# Substitutions in a minibinder designed against SycN

The target is SycN, a type III secretion chaperone from Pseudoalteromonas. The site spans a face of its β-sheet, an adjacent helix and nearby loops.

Target sequence, possibly one domain of the protein: MTDWLESSLDGFLAKLGLPMQPWQSSPHLSLQFDGDITCEISVLDSQLMVSFLTPIVLSSQTQVLAYLTKMNPIHFQKGQFFRYHWYQNQAIVQLNLAHEEVTEIALEQAFTALLNESQTIKAL

The starting binder has 93 residues and meets the site through its first helix, three strands and loops.

Starting sequence: DILEELFELYEEISKALEEIGPGLEEQNRIYPIVSVFEDKDDDGDFTVFVDVILKIRDEELAEKIKRVLEEIGKEHGFTVEVEVHFLASSSNN

Co-folded model of the target and the binder:
Amino acid sequence: MTDWLESSLDGFLAKLGLPMQPWQSSPHLSLQFDGDITCEISVLDSQLMVSFLTPIVLSSQTQVLAYLTKMNPIHFQKGQFFRYHWYQNQAIVQLNLAHEEVTEIALEQAFTALLNESQTIKAL
Amino acid sequence: DILEELFELYEEISKALEEIGPGLEEQNRIYPIVSVFEDKDDDGDFTVFVDVILKIRDEELAEKIKRVLEEIGKEHGFTVEVEVHFLASSSNN
């Protein structure tokens, strides 16, 4: 993990009012928003993975799964890189950034895009 | 209905990962199922992508996870492609 990557991550966290993280010894962070949306940030060998998890009530499962299934192919065809997942009654929206693409601005844009999409899923 | 079949697949994948997960002593994070349809087949064949993140680099476990999930996919008539990622190692100079 490079110093630039850590600086970008901590600079972004500072904008959220969060302290620096020991990324080299703990390359994963979980953040809670609004009490039911979780953001997971994982530093992998060559990529940063940012995921937003939204729990889905039983009455919405079919509508949400249909949405996720519809949107996955559209994103690949249109050059967008959202990945949509379903796990244990949670809808998950994910972005991956190569380490060299990570900047404070890129993180802010990714976070905003993921949060907006998670809110869309929550409203289904 | 393909959505009902996907629900069944996802539930079986989740159960399999939970069974593997407890044997990992909570230090590995098994993480999330990716549903990506490949619209390349005329017959509606579907590929389901699964991303799994492990806290500790364990290639034998990664192969076990791939093998188990691919077999579940086969049993349900889906191609399941598994990508196992590892959290970055702590720096060692």
């Amino acid at each position: 993990m490079t110093d630039w990557l850590e600086s970008s991550l901590d600079g972004f966290l500072a904008k959220l009012g969060l302290p620096m993280q020991p990324w080299q010894s703990s390359p994963h962070l979980s953040l809670q928003f609004d009490g039911d949306i979780t953001c997971e940030i994982s530093v992998l060998d060559s990529q940063l993975m940012v995921s937003f998890l939204t729990p889905i009530v039983l009455s919405s499962q079919t509508q949400v799964l249909a949405y996720l299934t519809k949107m996955n192919p559209i994103h690949f065809q249109k050059g967008q890189f959202f990945r949509y997942h379903w796990y244990q009654n949670q809808a998950i929206v994910q972005l991956n950034l190569a380490h060299e693409e990570v900047t404070e601005i890129a993180l802010e844009q990714a976070f905003t895009a993921l949060l907006n999409e998670s809110q869309t899923i929550k409203a289904l | 209905d393909i959505l009902e079949e996907l629900f069944e697949l996802y539930e079986e994948i989740s159960k399999a990962l939970e069974e593997i997960g407890p044997g990992l002593e909570e230090q590995n994070r098994i993480y999330p199922i990716v549903s990506v349809f490949e619209d390349k087949d005329d017959d509606g064949d579907f590929t389901v992508f699964v991303d799994v993140i492990l806290k500790i680099r364990d290639e034998e476990l990664a192969e076990k996870i791939k093998r188990v999930l691919e077999e579940i996919g086969k049993e349900h008539g889906f191609t399941v492609e598994v990508e196992v990622h590892f959290l970055a190692s702590s720096s060692n100079n």

All structures and binding effects described here are computed, and none is measured. Each step alters the incumbent, the best design so far, and is compared with it. Substitutions always refer to the binder, and target residues are identified as such.

## 1. L3K/I53K

Helix residue L3 rests on target L65 and A66, and I53, in the second strand, on target L44 and M49. Predicted affinity falls, so the starting design stays. K3 keeps only target A66, while K53 hydrogen-bonds to target S42 but leaves L44. Charged side chains probably suit these nonpolar patches poorly.

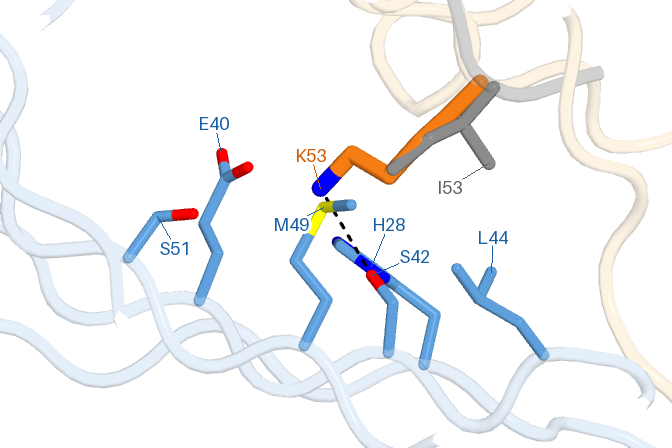
I53K near target S42, L44 and M49, with the old side chain gray, the new one orange and target residues blue. Dashes in these pictures mark polar contacts in a single prediction; the text follows the consensus of the predictions, so the two can differ.

## 2. F7L/A88K

Helix residue F7 contacts target Q61, T62, L65 and W86, and loop residue A88 forms a backbone hydrogen bond with target V43. Predicted affinity is essentially unchanged, and neither substitution is kept. L7 only grazes the target, whereas K88 retains the backbone bond and reaches target L44 and H99. The effects may offset each other.

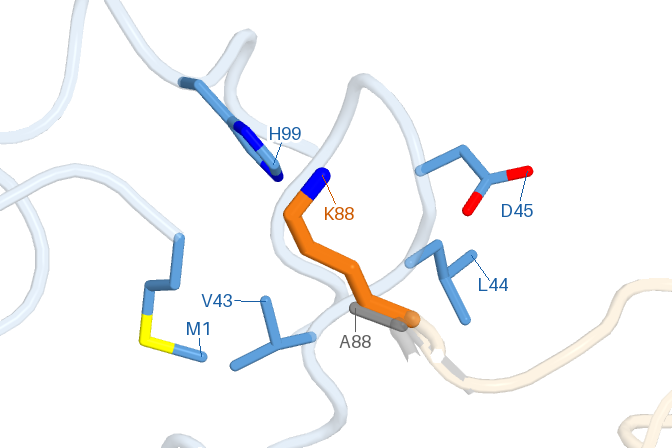
A88K beside target V43, L44, D45 and H99.

## 3. S14A/I33Y

Helix residue S14 hydrogen-bonds to target Q88. In the first strand, I33 makes backbone bonds with target H85 and W86 and touches Y87. Expected affinity holds level, and the pair is set aside. A14 trades its hydrogen bond for contact with target Y87 and Q88. Y33 lies against target M49, S51, H85 and I92 and bonds to E40, suggesting room for a ring.

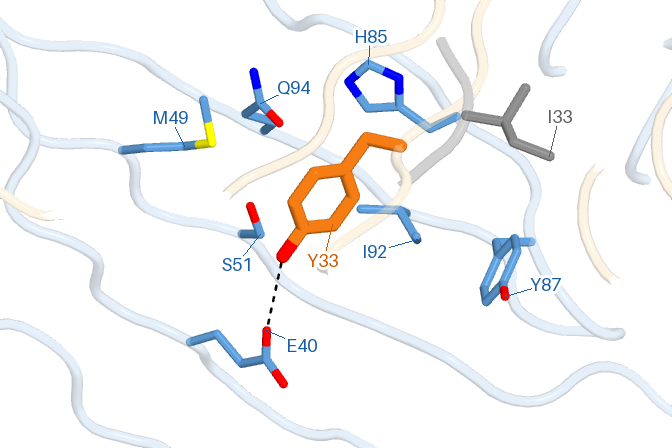
I33Y among target E40, M49, S51, H85 and I92.

## 4. L3I/R29L/Y31R/A88N

L3 touches target L65 and A66, and A88 pairs with target V43. Loop residue R29 contacts target H28 and forms a salt bridge with E40, while strand residue Y31 lies on target E40 and L53. The combination is expected to enhance affinity and becomes the incumbent.

R31 takes over the bridge to target E40 as L29 leaves the interface. I3 adds target T62, and N88 adds target L44 and D45 while keeping its backbone bond. The relocated bridge and broader contacts may both help, but cannot be separated.

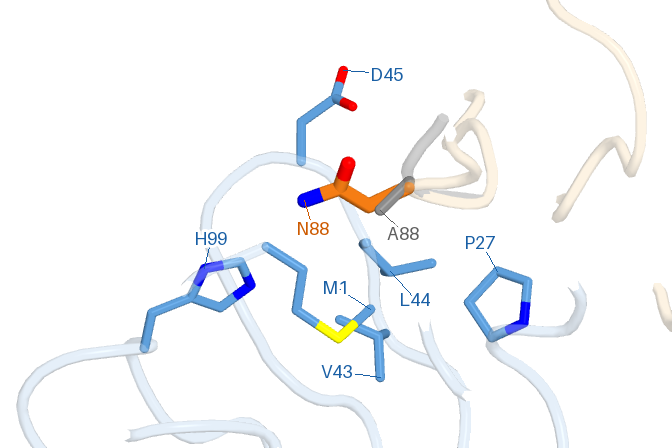
A88N beside target V43, L44 and D45.

## 5. S14D/E38V

S14 touches target Y87 and bonds to Q88, while strand residue E38 brushes target P73. Predicted affinity falls, and the incumbent stands. V38 meets target T69, but D14 makes only marginal contact, and binder E18 loses its bond to target Q88. Repulsion between binder D14 and E18, a helical turn apart, may contribute.

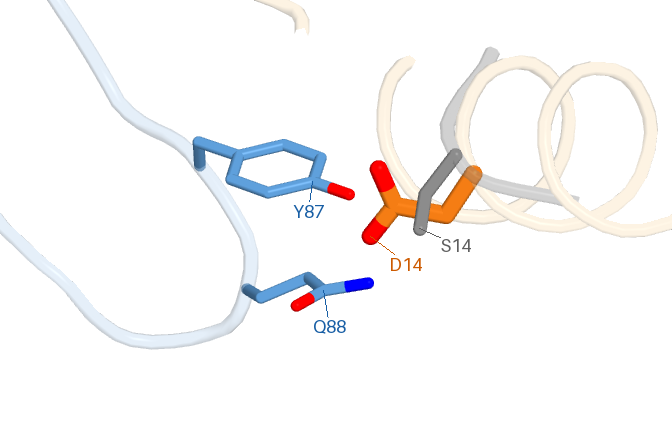
S14D near target Y87 and Q88.

## 6. I33F/E38V

I33 now sits against target H85 and I92, and E38 is at the fringe near target P73. There is little change in predicted affinity, so neither is retained. F33 extends to target M49 and S51, and V38 again meets target T69. Binder V34 loses a backbone bond to target H85, and the added contacts bring no evident net benefit.

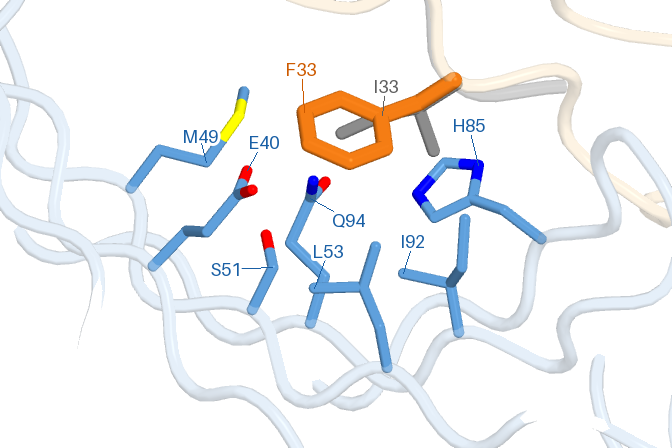
I33F among target M49, S51, H85 and I92.

## 7. F7I/Y10Q/V36K/R57H

F7 and Y10 both cover target L65 and W86. Strand residue V36 touches target T69 and bonds through its backbone to N72, and loop residue R57 forms a salt bridge with target D45. Predicted affinity falls sharply, and the set is dropped.

I7 keeps only target L65, Q10 shifts to target W86 and Y87, K36 loses the backbone bond, and H57 loses the bridge. The helix also gives up its bonds to target Q88. Thinner hydrophobic coverage is a plausible cause among several.

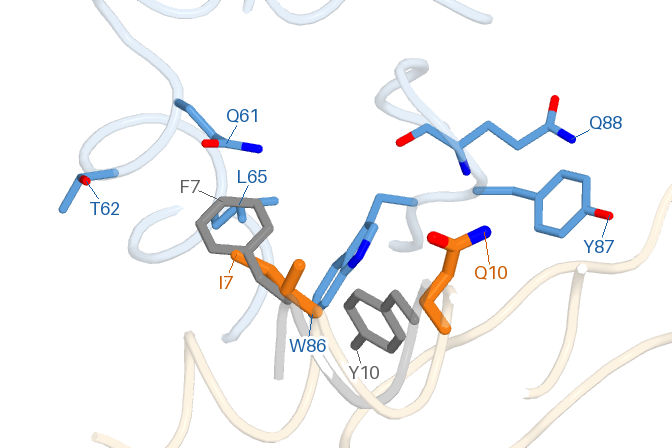
F7I and Y10Q facing target L65, W86 and Y87.

## 8. I33F/V36A

I33 contacts target H85 and I92, while V36 touches target T69 and bonds to N72. Predicted affinity rises, and both substitutions are carried forward. F33 adds target M49, and A36 keeps the backbone bond but releases target T69. Since I33F made no difference alongside E38V, its partner seems to matter. The smaller alanine may let the strand settle around the ring, although binder V34 and S35 lose bonds to target H85.

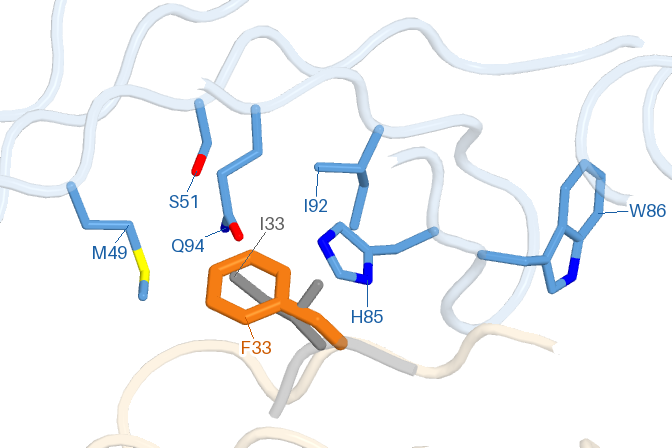
I33F near target M49, H85 and I92.

## 9. H85S/L87V

Binder H85, in the third strand, lies on target L44 and M49, and loop residue L87 on target P27 and H28. The pair is expected to reduce affinity and is discarded. S85 has no lasting contact, and V87 reaches only target P27. Both side chains are probably too short to cover this surface.

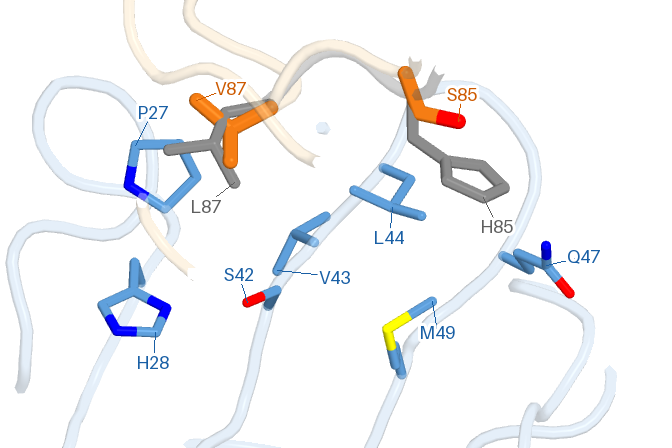
L87V and H85S near target P27, H28, L44 and M49.

## 10. F7Y/R57T

F7 contacts target Q61, T62, L65 and W86, and R57 pairs with target D45. Predicted affinity stays about the same, as does the incumbent. Y7 keeps target L65 and hydrogen-bonds to Q61, while T57 disengages. The bridge to target D45 appears dispensable, unless the tyrosine compensates for it.

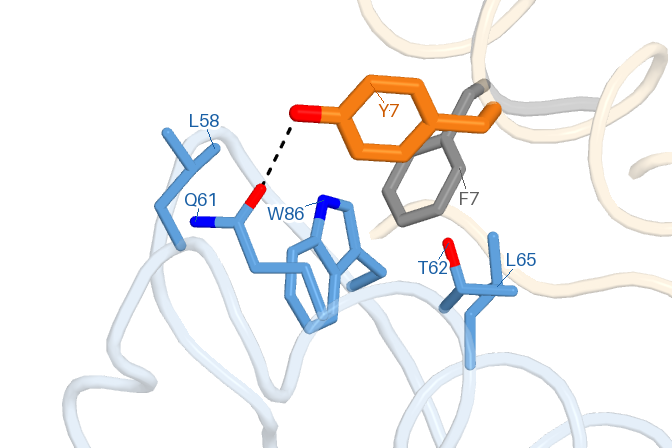
F7Y near target Q61, T62, L65 and W86.

## 11. I3M/F7E/F37P/L87I

I3 touches target L65 and A66, F7 the patch around target L65 and W86, strand residue F37 target N72, and L87 target P27 and H28. Predicted affinity falls, and none is adopted. M3 and I87 preserve their contacts. E7 bonds to target T62 but leaves W86, and P37 moves to target T69. A carboxylate beside a nonpolar patch and a proline within a strand are both plausible liabilities.

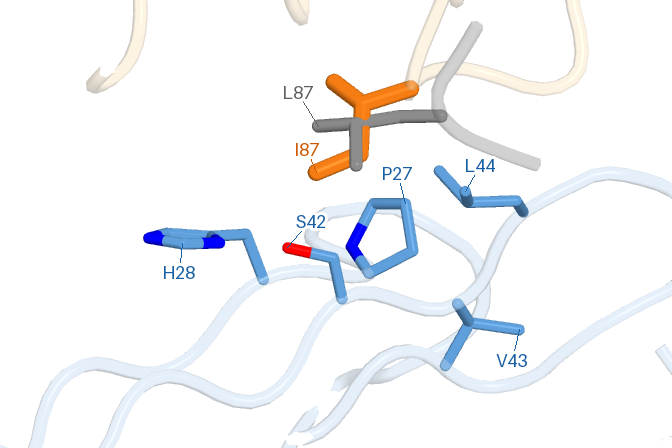
L87I beside target P27, H28 and S42.

## 12. S35E/S89R

Strand residue S35 touches target H85, and loop residue S89 touches target P27. These substitutions are expected to reduce affinity and are not kept. E35 gains a salt bridge with target R83, and R89 bonds to the backbone of target S25. However, binder A36 and S90 lose their bonds to target N72 and Q24, respectively, so the longer side chains may displace their neighbours.

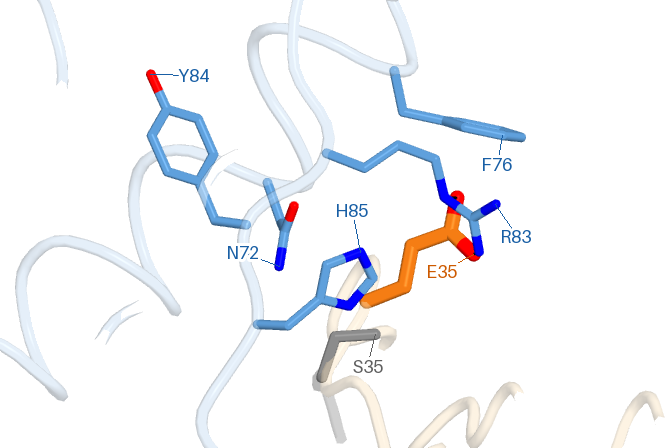
S35E near target N72, R83 and H85.

## 13. I3R/F7N/F37L/H85F

I3 and F7 flank target L65, F37 touches target N72, and binder H85 lies on target L44 and M49. A large fall in predicted affinity leaves the incumbent in place. L37 and F85 retain the old contacts, but R3 only skims target T62 and N7 detaches. Binder Y10 and S14 also lose contacts, suggesting that the polar replacements loosen the helix from the target.

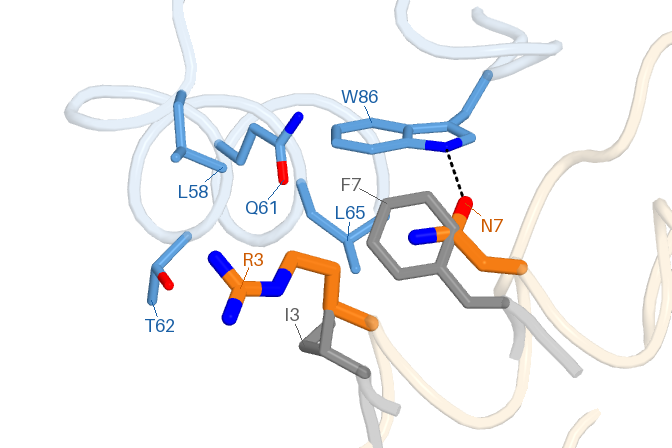
I3R and F7N near target T62, L65 and W86, with the old binder superposed on the new pose.

## 14. L17Q/R31K

Helix residue L17 grazes target Y87, while R31 bridges to target E40 and lies against L53. Predicted affinity falls, and the pair is rejected. Q17 bonds to target Y87, and K31 keeps the bridge and bonds to target S51 but leaves L53. Binder A36 and F37 both lose target N72, so a shift of the strand may outweigh the new bonds.

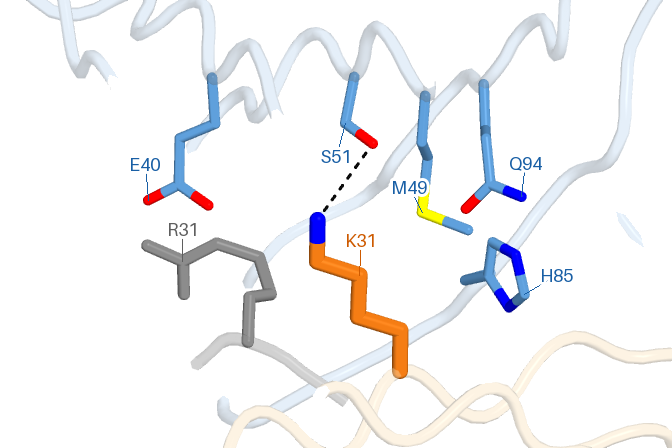
R31K near target E40 and S51, with the old binder superposed on the new pose.

## 15. Y10V/S89N

Y10 covers target L65 and W86, and S89 touches target P27. The change is expected to reduce affinity, so the incumbent remains. N89 keeps its contact, but V10 reaches only target W86. Binder F7 also loses target W86, and E18 its bond to target Q88. The tyrosine ring may help seat the whole helix.

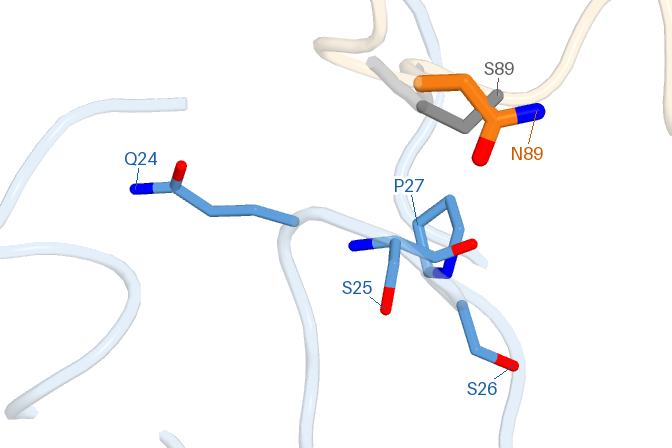
S89N beside target Q24, S25 and P27.

## 16. F7L/P32V

F7 contacts target Q61, T62, L65 and W86, and strand residue P32 touches target Y87. Predicted affinity rises, giving a new incumbent. L7 rests on target L65 and W86, V32 keeps target Y87, and binder E4 gains a hydrogen bond to target T62. Valine favors strands and may regularize this one. F7L brought no gain alongside A88K, though the background differs and neither substitution is isolated.

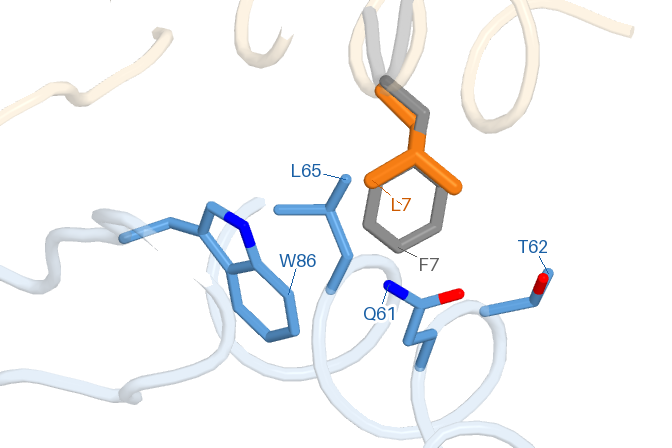
F7L near target T62, L65 and W86.

## 17. E4R/L87I

Helix residue E4 bonds to target T62, and L87 contacts target P27, H28 and S42. Predicted affinity falls, and both are abandoned. R4 makes no persistent contact, and I87 retains only target P27. Every step placing a β-branched residue at binder position 87 has lowered predicted affinity, hinting that leucine fits better, though always with other substitutions present.

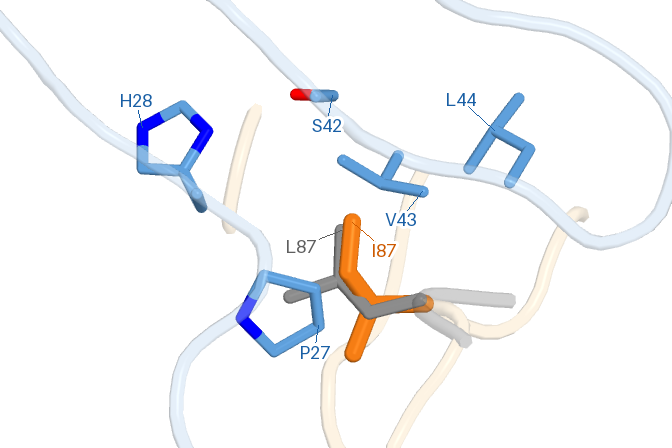
L87I near target P27, H28 and S42.

## 18. L7I/Y10H/F33R/R57E

L7 and Y10 share target L65 and W86, F33 lies among target M49, S51, H85, I92 and Q94, and R57 bridges to target D45. The set is expected to reduce affinity greatly and is not retained.

I7 again misses target W86, and H10 moves from target L65 toward Q88. R33 bonds to target S51 and Q94 but brings charge into a partly nonpolar pocket. E57 disengages, perhaps repelled by target D45. Any of these could contribute.

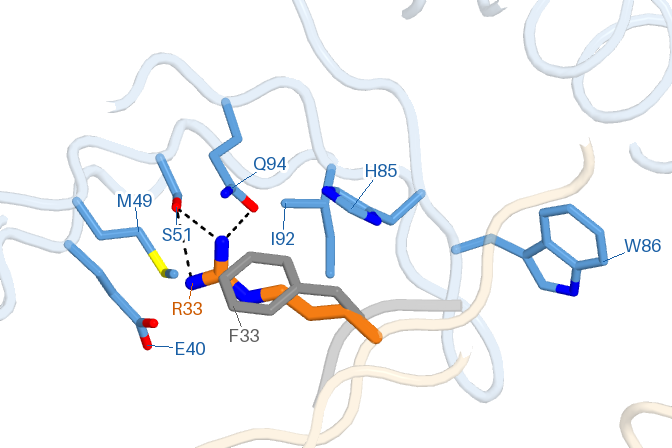
F33R among target M49, S51, H85, I92 and Q94.

## 19. S14K/V34N

S14 touches target Y87 and bonds to Q88, and strand residue V34 pairs with the backbone of target W86. Predicted affinity is comparable, and the incumbent is kept. K14 lies along target Y87 and Q88, while N34 preserves the pairing and adds a bond to the same backbone. Binder E18 loses its bond to target Q88, so gains and losses may balance.

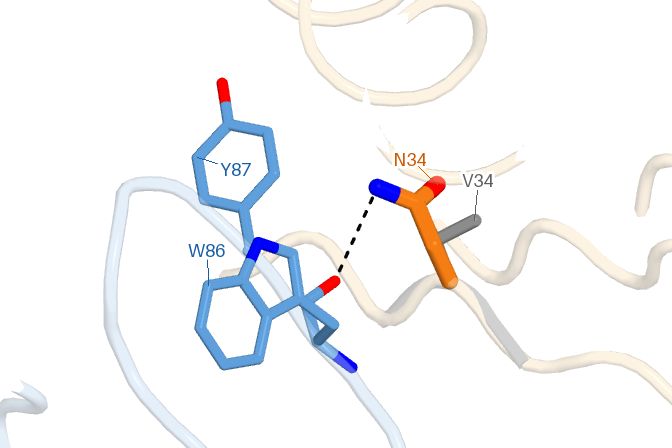
V34N beside target W86 and Y87.

## The best design and what the predictions favor

The best design comes from step 16 and carries L3I/F7L/R29L/Y31R/P32V/I33F/V36A/A88N. Its predicted affinity is far above that of the start, and its interface is modelled with confidence.

Final sequence: DIIEELLELYEEISKALEEIGPGLEEQNLIRVFVSAFEDKDDDGDFTVFVDVILKIRDEELAEKIKRVLEEIGKEHGFTVEVEVHFLNSSSNN

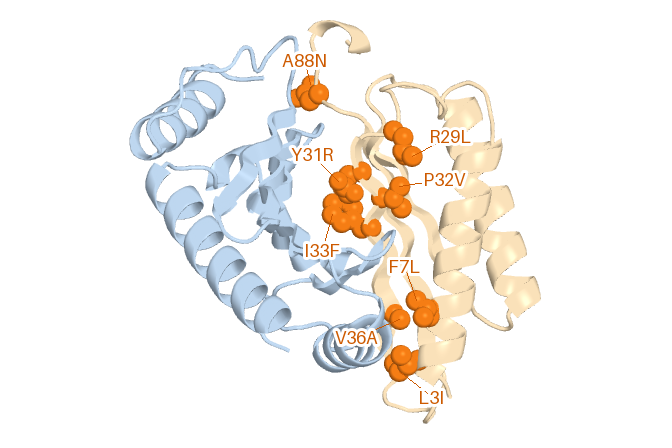
The final complex, with the target pale blue, the binder pale orange and side chains that differ from the start as orange spheres.

Because substitutions were made in groups, individual preferences are inferences. The predictions favor hydrophobic coverage of target L65, A66 and W86 by the binder helix: isoleucine or leucine at position 3, leucine or an aromatic ring at 7, and tyrosine at 10.

Along the first strand, they favor arginine at 31 against target E40, valine at 32, phenylalanine at 33 near target M49 and I92, and alanine at 36. The backbones of binder residues 34 and 88 pair with target W86 and V43, respectively, and accept more than one side chain. Binder I53, H85 and L87 cover the surface around target L44, M49 and P27.

The predictions disfavor charge at binder positions 3, 7, 33 and 53, isoleucine or asparagine at 7, aspartate at 14, smaller residues at 10 and 85, and β-branching at 87. New hydrogen bonds or salt bridges are not expected to help when they cost existing hydrophobic contact or backbone bonds.